Reshaping a nanobody against a DUF7674 protein

The target was a DUF7674 domain-containing protein from Bacteroidota, possibly a single domain of it. The site of interest was a mostly helical surface where hydrophobic and charged side chains mixed.

Target sequence: MESRIQKTLVQWFPDAFADVKKTALKSDYELLNHFAKHTKSLIKHDSENKSEPFKIINLLYSKGSLFERNAIENAFFYVLAFEENPQTLRQNLSLMPEPLRAVYLKTILEN

Starting nanobody: EVQLVESGGGLVQAGGSLRLSCAASGFTSSLTRDGWYRQAPGKQRVVVASISTSGSTYYPDSVKGRFTISRDNAKNTVYLQMNSLKPEDTAVYYCAKMTPEDIEIEHWGQGTQVTVSS

All structures and binding outcomes here were computed, and none was measured in a laboratory. Residues are numbered sequentially along each chain, without an antibody scheme. Each candidate carried replacements in the current lead, the best nanobody up to that point.

1. T57S and I103A reduced predicted binding relative to the starting nanobody. Both trimmed side chains, in the binding loops CDR2 and CDR3 respectively. Neither design could be placed reliably on the target, so contacts offered no explanation.

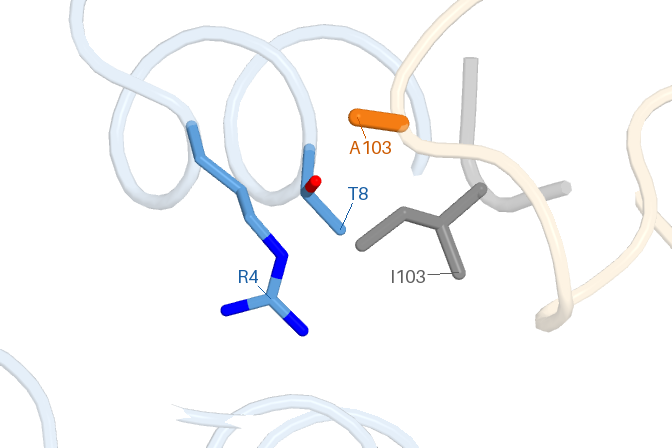
I103A near target Arg4 and Thr8, with the old binder laid onto the new pose, the old side chain gray, the new one orange and target residues blue. In every panel, a dashed line is a polar contact in that particular model; a bond that most other predictions lack is treated as absent in the text.

2. With T53S and P100L, predicted affinity rose sharply, and this candidate became the current lead. A credible binding mode emerged, in which binder Leu100 in CDR3 grazed target Trp12, Ile56 and Leu59, while binder Ser53 made no lasting contact. Leucine suited that hydrophobic patch, and removing proline may have let the loop settle differently, though neither replacement was tested alone.

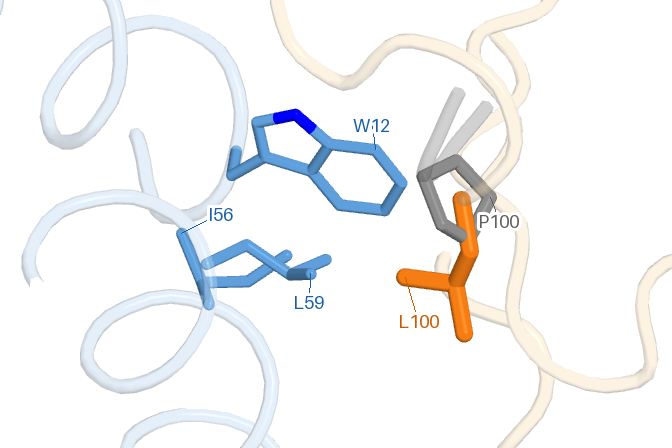
P100L beside target Trp12, Ile56 and Leu59.

3. L31R, T32I, S54G and L100V greatly reduced predicted binding. In the current lead, binder Leu31 lay against target Glu52 and Lys55, and binder Ser54 hydrogen-bonded to that glutamate. The candidate had no dependable placement. Glycine lacks the hydroxyl for such a bond, and arginine may have been unwelcome beside the lysine.

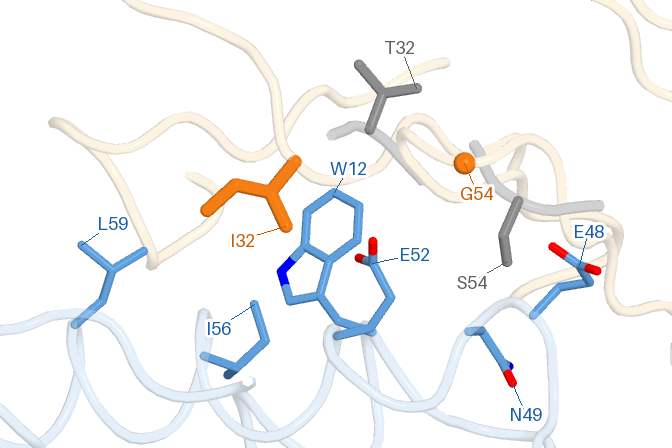
S54G and T32I with target residues including Trp12, Asn49 and Glu52.

4. The combination of T32E, S50I, Y58D and T99L was predicted to destabilize the complex. The nanobody sat differently, with its Ile50 against target Trp12 and Pro14. Binder Tyr58 had rested on target Pro14 and Ala18, whereas Asp58 hydrogen-bonded to the backbone of target Asp15 and lay near its negative charge. Binder Glu32 similarly approached target Glu52, so repulsion may have outweighed the new contacts.

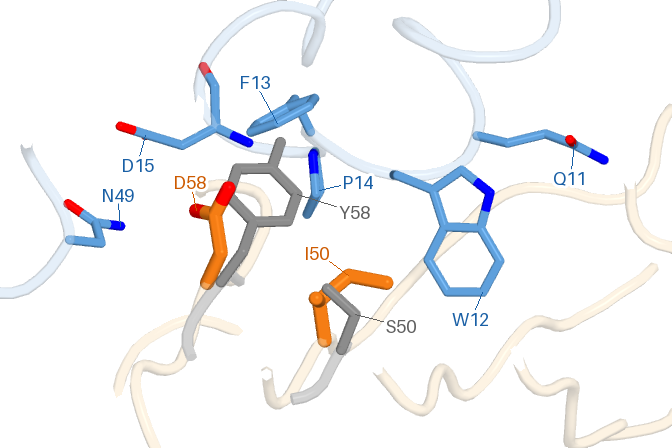
Y58D and S50I near target Trp12, Pro14 and Asp15, with the old binder laid onto the new pose.

5. Predicted affinity fell steeply with S52R, S54R, E104L and E106G. These removed the side chains behind three polar links: binder Glu104's salt bridge to target Arg4, and hydrogen bonds from binder Glu106 and Ser54 to target Gln11 and Glu52. Those losses, perhaps with crowding from two arginines in CDR2, could explain why no clear binding mode remained.

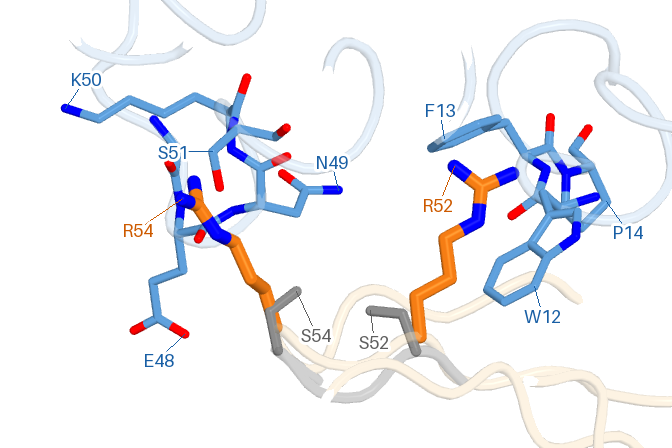
S52R and S54R near target Trp12, Glu48 and Asn49, with the candidate laid onto the earlier pose.

6. S54R and S56G had a strongly negative predicted effect. Binder Ser54 had touched target Asn49 and bonded to Glu52, while binder Ser56 had only brushed Asn49. Arginine might seem a natural partner for glutamate, but the nanobody's position became uncertain. A short hydrogen-bond donor may have fitted better, or glycine may have loosened the loop.

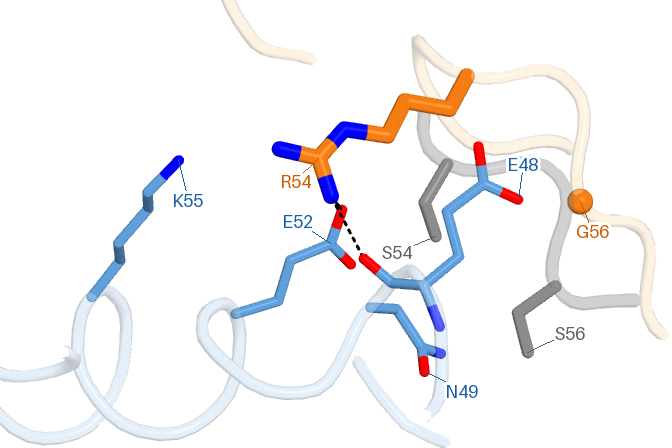
S54R and S56G with target Glu48, Asn49, Glu52 and Lys55.

7. R33L, S52I, I103V and E106L were predicted to destabilize the complex severely, leaving its arrangement unresolved. Binder Arg33 had lain across target Trp12 and Pro14 and hydrogen-bonded to the Trp12 backbone. Binder Ile103 had nestled among target Thr8, Trp12, Ile56, Leu59 and Leu60. Valine would probably fill that space less fully, and neither new leucine offered a hydrogen-bonding side chain.

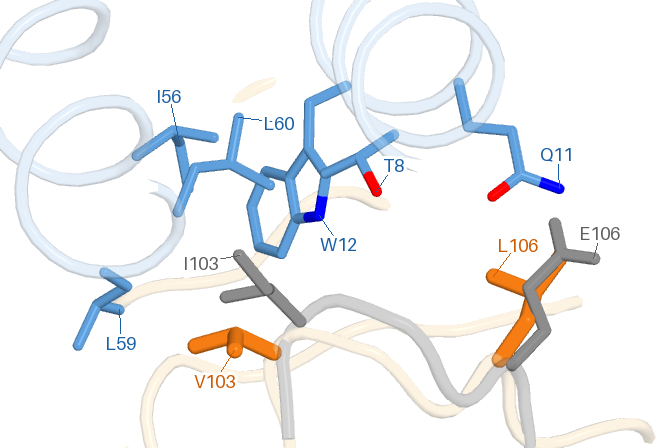
I103V and E106L near target Gln11, Trp12 and Leu59, with the candidate laid onto the earlier pose.

8. Pairing L31R with S52N sharply reduced predicted binding, and no trustworthy geometry emerged. Binder Ser52 had only skimmed target Glu52, while binder Leu31 had leaned on Glu52 and Lys55. Leucine can cover the hydrocarbon stems of charged residues, a role arginine may have filled poorly, though the asparagine could also have contributed.

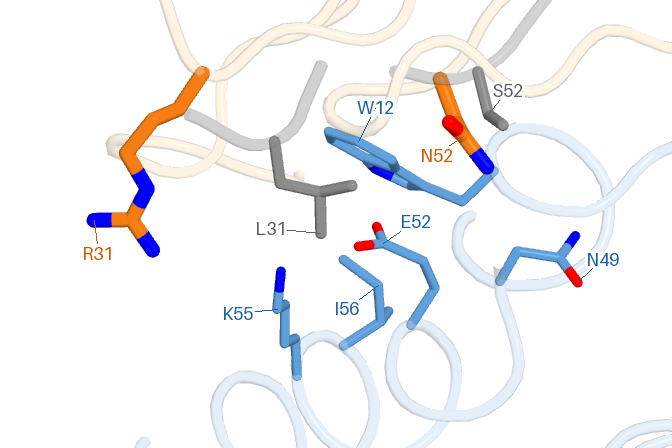
L31R and S52N near target Asn49, Glu52 and Lys55.

9. After L31Y and S56R, predicted affinity fell a long way. Both enlarged the binder's side chains, the first beside target Glu52 and Lys55 and the second beside target Asn49. Crowding was a plausible cause, but the candidate's orientation was too uncertain to show it.

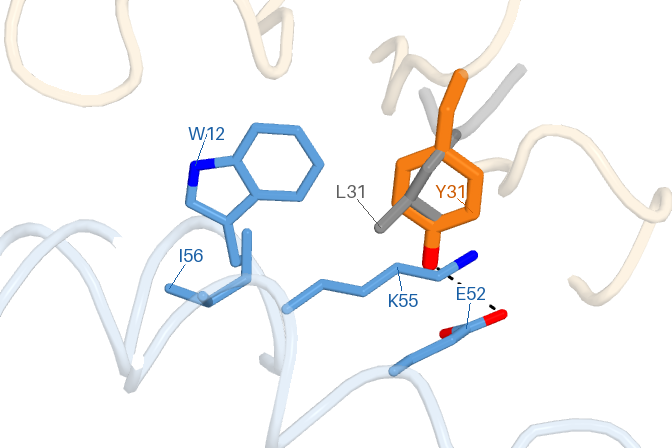
L31Y with target Trp12, Glu52, Lys55 and Ile56.

10. The predicted effect of S52Y and Y58R was strongly negative. The binder lost the aromatic ring that had covered target Pro14 and Ala18, and gained one where a small serine had sat near target Glu52. Either change could have accounted for the lack of a well-defined complex.

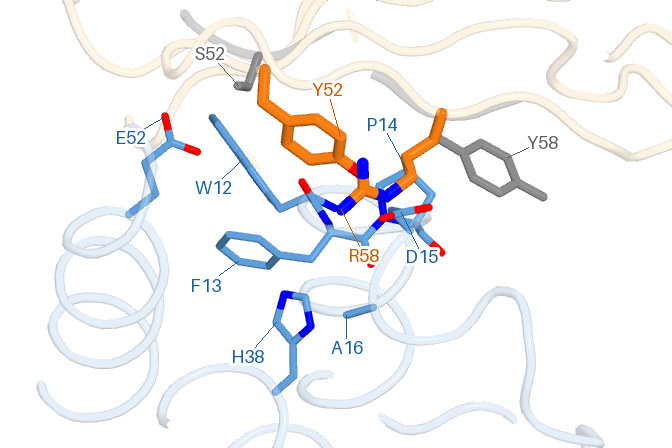
Y58R and S52Y near target Pro14, Asp15 and Glu52, with the candidate laid onto the earlier pose.

11. S56T and E106T left predicted binding essentially unchanged, and the current lead stayed. Binder Thr56 gained a hydrogen bond to target Asn49, while binder Thr106 kept only a faint contact with target Gln11 in place of glutamate's hydrogen bond. The gain and loss may have cancelled.

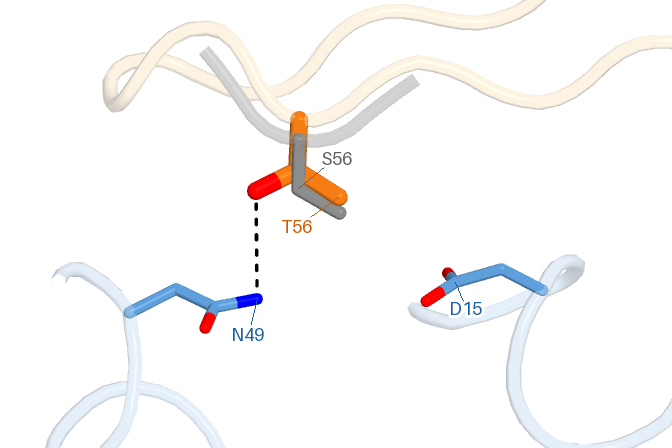
S56T beside target Asp15 and Asn49.

12. Predicted affinity fell with L31D, S52T, S53Y and L100Y. Several contacts actually grew: binder Thr52 hydrogen-bonded to target Glu52, binder Tyr53 met Glu52 and Lys55, and binder Tyr100 pressed against target Trp12, Lys55 and Ile56. Binder Asp31, however, made no persistent contact. Losing leucine's packing may have cost more than the additions supplied.

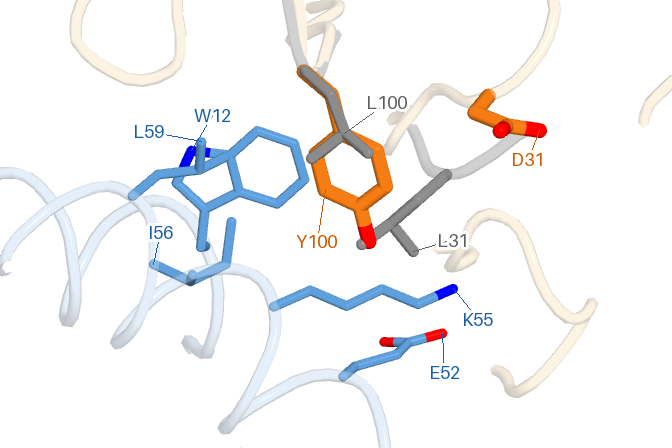
L100Y and L31D near target Trp12, Glu52, Lys55 and Ile56.

13. S30D, S56T, M98L and I105K improved predicted binding, and all four were carried into the current lead. Binder Thr56 hydrogen-bonded to target Asn49 and rested against Asp15, this time with binder Glu106 retained. Binder Leu98 covered target Gln11 and Trp12 as methionine had, while binder Asp30 and Lys105 found no consistent partner. Binder Arg33 also now formed a salt bridge with target Asp15. The added polar contacts may have helped, but no single replacement could be credited.

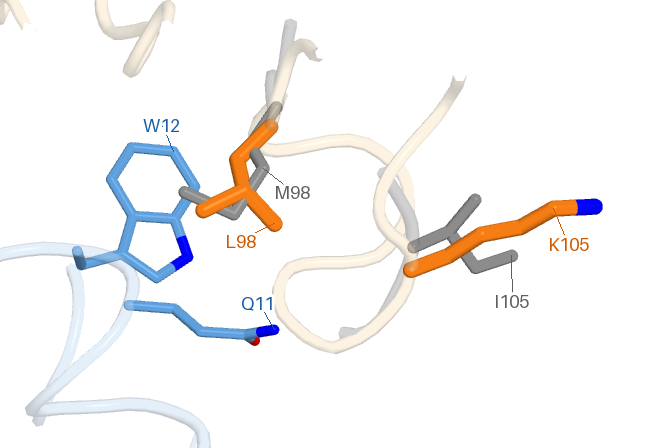
M98L and I105K with target Gln11 and Trp12.

14. R33F, S50G, S52M and L98I greatly reduced predicted binding, and the nanobody no longer docked convincingly. Phenylalanine could reproduce neither binder Arg33's hydrogen bond to the target Trp12 backbone nor its salt bridge to Asp15. That was a likely cost, although the other three replacements also altered residues touching the target.

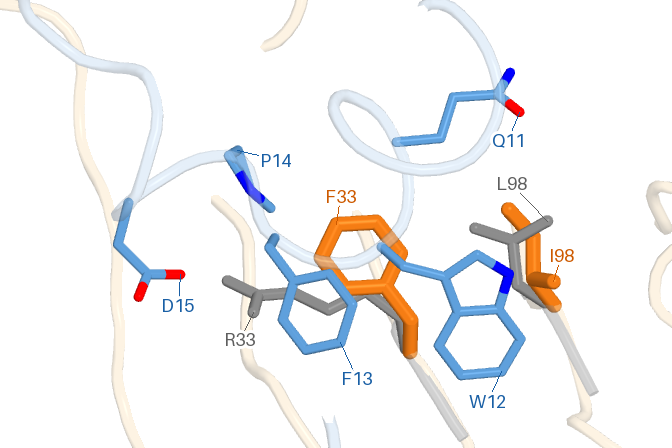
R33F and L98I near target Gln11, Trp12 and Asp15, with the candidate laid onto the earlier pose.

15. L98P and E106P were predicted to destabilize the complex. Binder Pro98 still lay against target Gln11 and Trp12, and binder Pro106 touched Gln11 but without the former hydrogen bond. That loss, or the backbone constraints of two prolines in CDR3, may have been responsible.

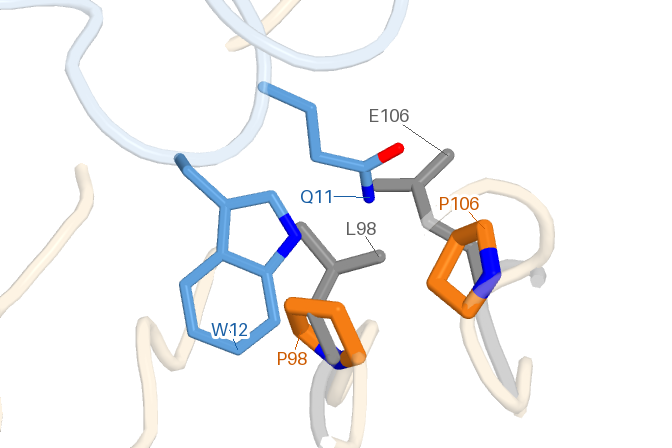
L98P and E106P beside target Gln11 and Trp12.

16. With R33V and I103L, predicted affinity fell sharply. Binder Leu103 kept the same partners as isoleucine. Binder Val33 still touched target Trp12 but lost arginine's hydrogen bond, salt bridge and Pro14 contact. Binder Tyr58 also left target Pro14 and Ala18, and binder Leu31 left Trp12. New polar links to target Asp15, Glu52 and Lys55 did not compensate. The pattern suggested R33V as the main cause, without isolating it.

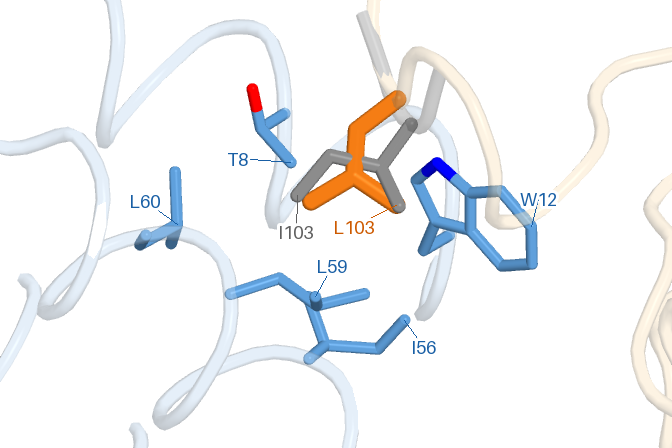
I103L among target Thr8, Trp12, Ile56, Leu59 and Leu60.

Candidate 13 was the best overall, carrying S30D, T53S, S56T, M98L, P100L and I105K. Its predicted binding was greatly improved over the start, with moderate confidence in the modelled interface.

Final nanobody: EVQLVESGGGLVQAGGSLRLSCAASGFTSDLTRDGWYRQAPGKQRVVVASISSSGTTYYPDSVKGRFTISRDNAKNTVYLQMNSLKPEDTAVYYCAKLTLEDIEKEHWGQGTQVTVSS

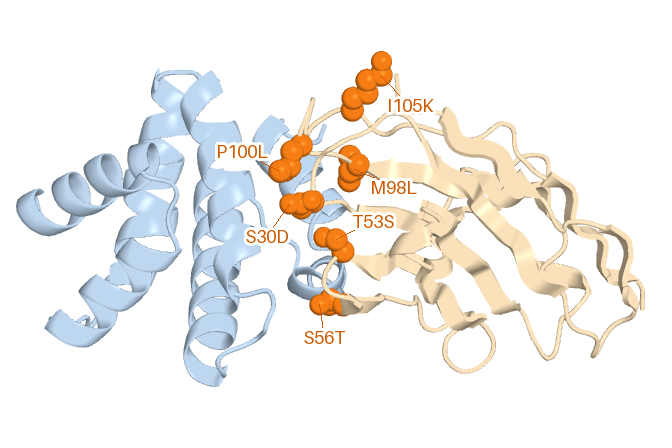
The whole final complex, with the target pale blue, the binder pale orange and side chains that differ from the start as orange spheres.

For this target, the predictions favored hydrophobic cover around its Trp12. Binder Ile103 filled the patch extending to target Thr8, Ile56, Leu59 and Leu60 and added a backbone hydrogen bond to Trp12, while binder Leu31 and Leu98 also met that tryptophan. Binder Leu100 arrived, together with Ser53, when a defined binding mode first appeared.

Around this core, the favored binder had Arg33 for the target's Trp12 backbone and Asp15, and aromatic Tyr58 for its Pro14 and Ala18. Small hydroxyl side chains at binder positions 54 and 56 reached target Glu52 and Asn49, and binder glutamates at 104 and 106 reached target Arg4 and Gln11.

The predictions disfavored candidates with hydrophobic replacements for binder Arg33, charged or aromatic residues at 31, large ones at 52 or 54, prolines at 98 and 106, or new acids beside target Asp15 and Glu52. Because replacements always came in groups, these preferences remained inferences about each position.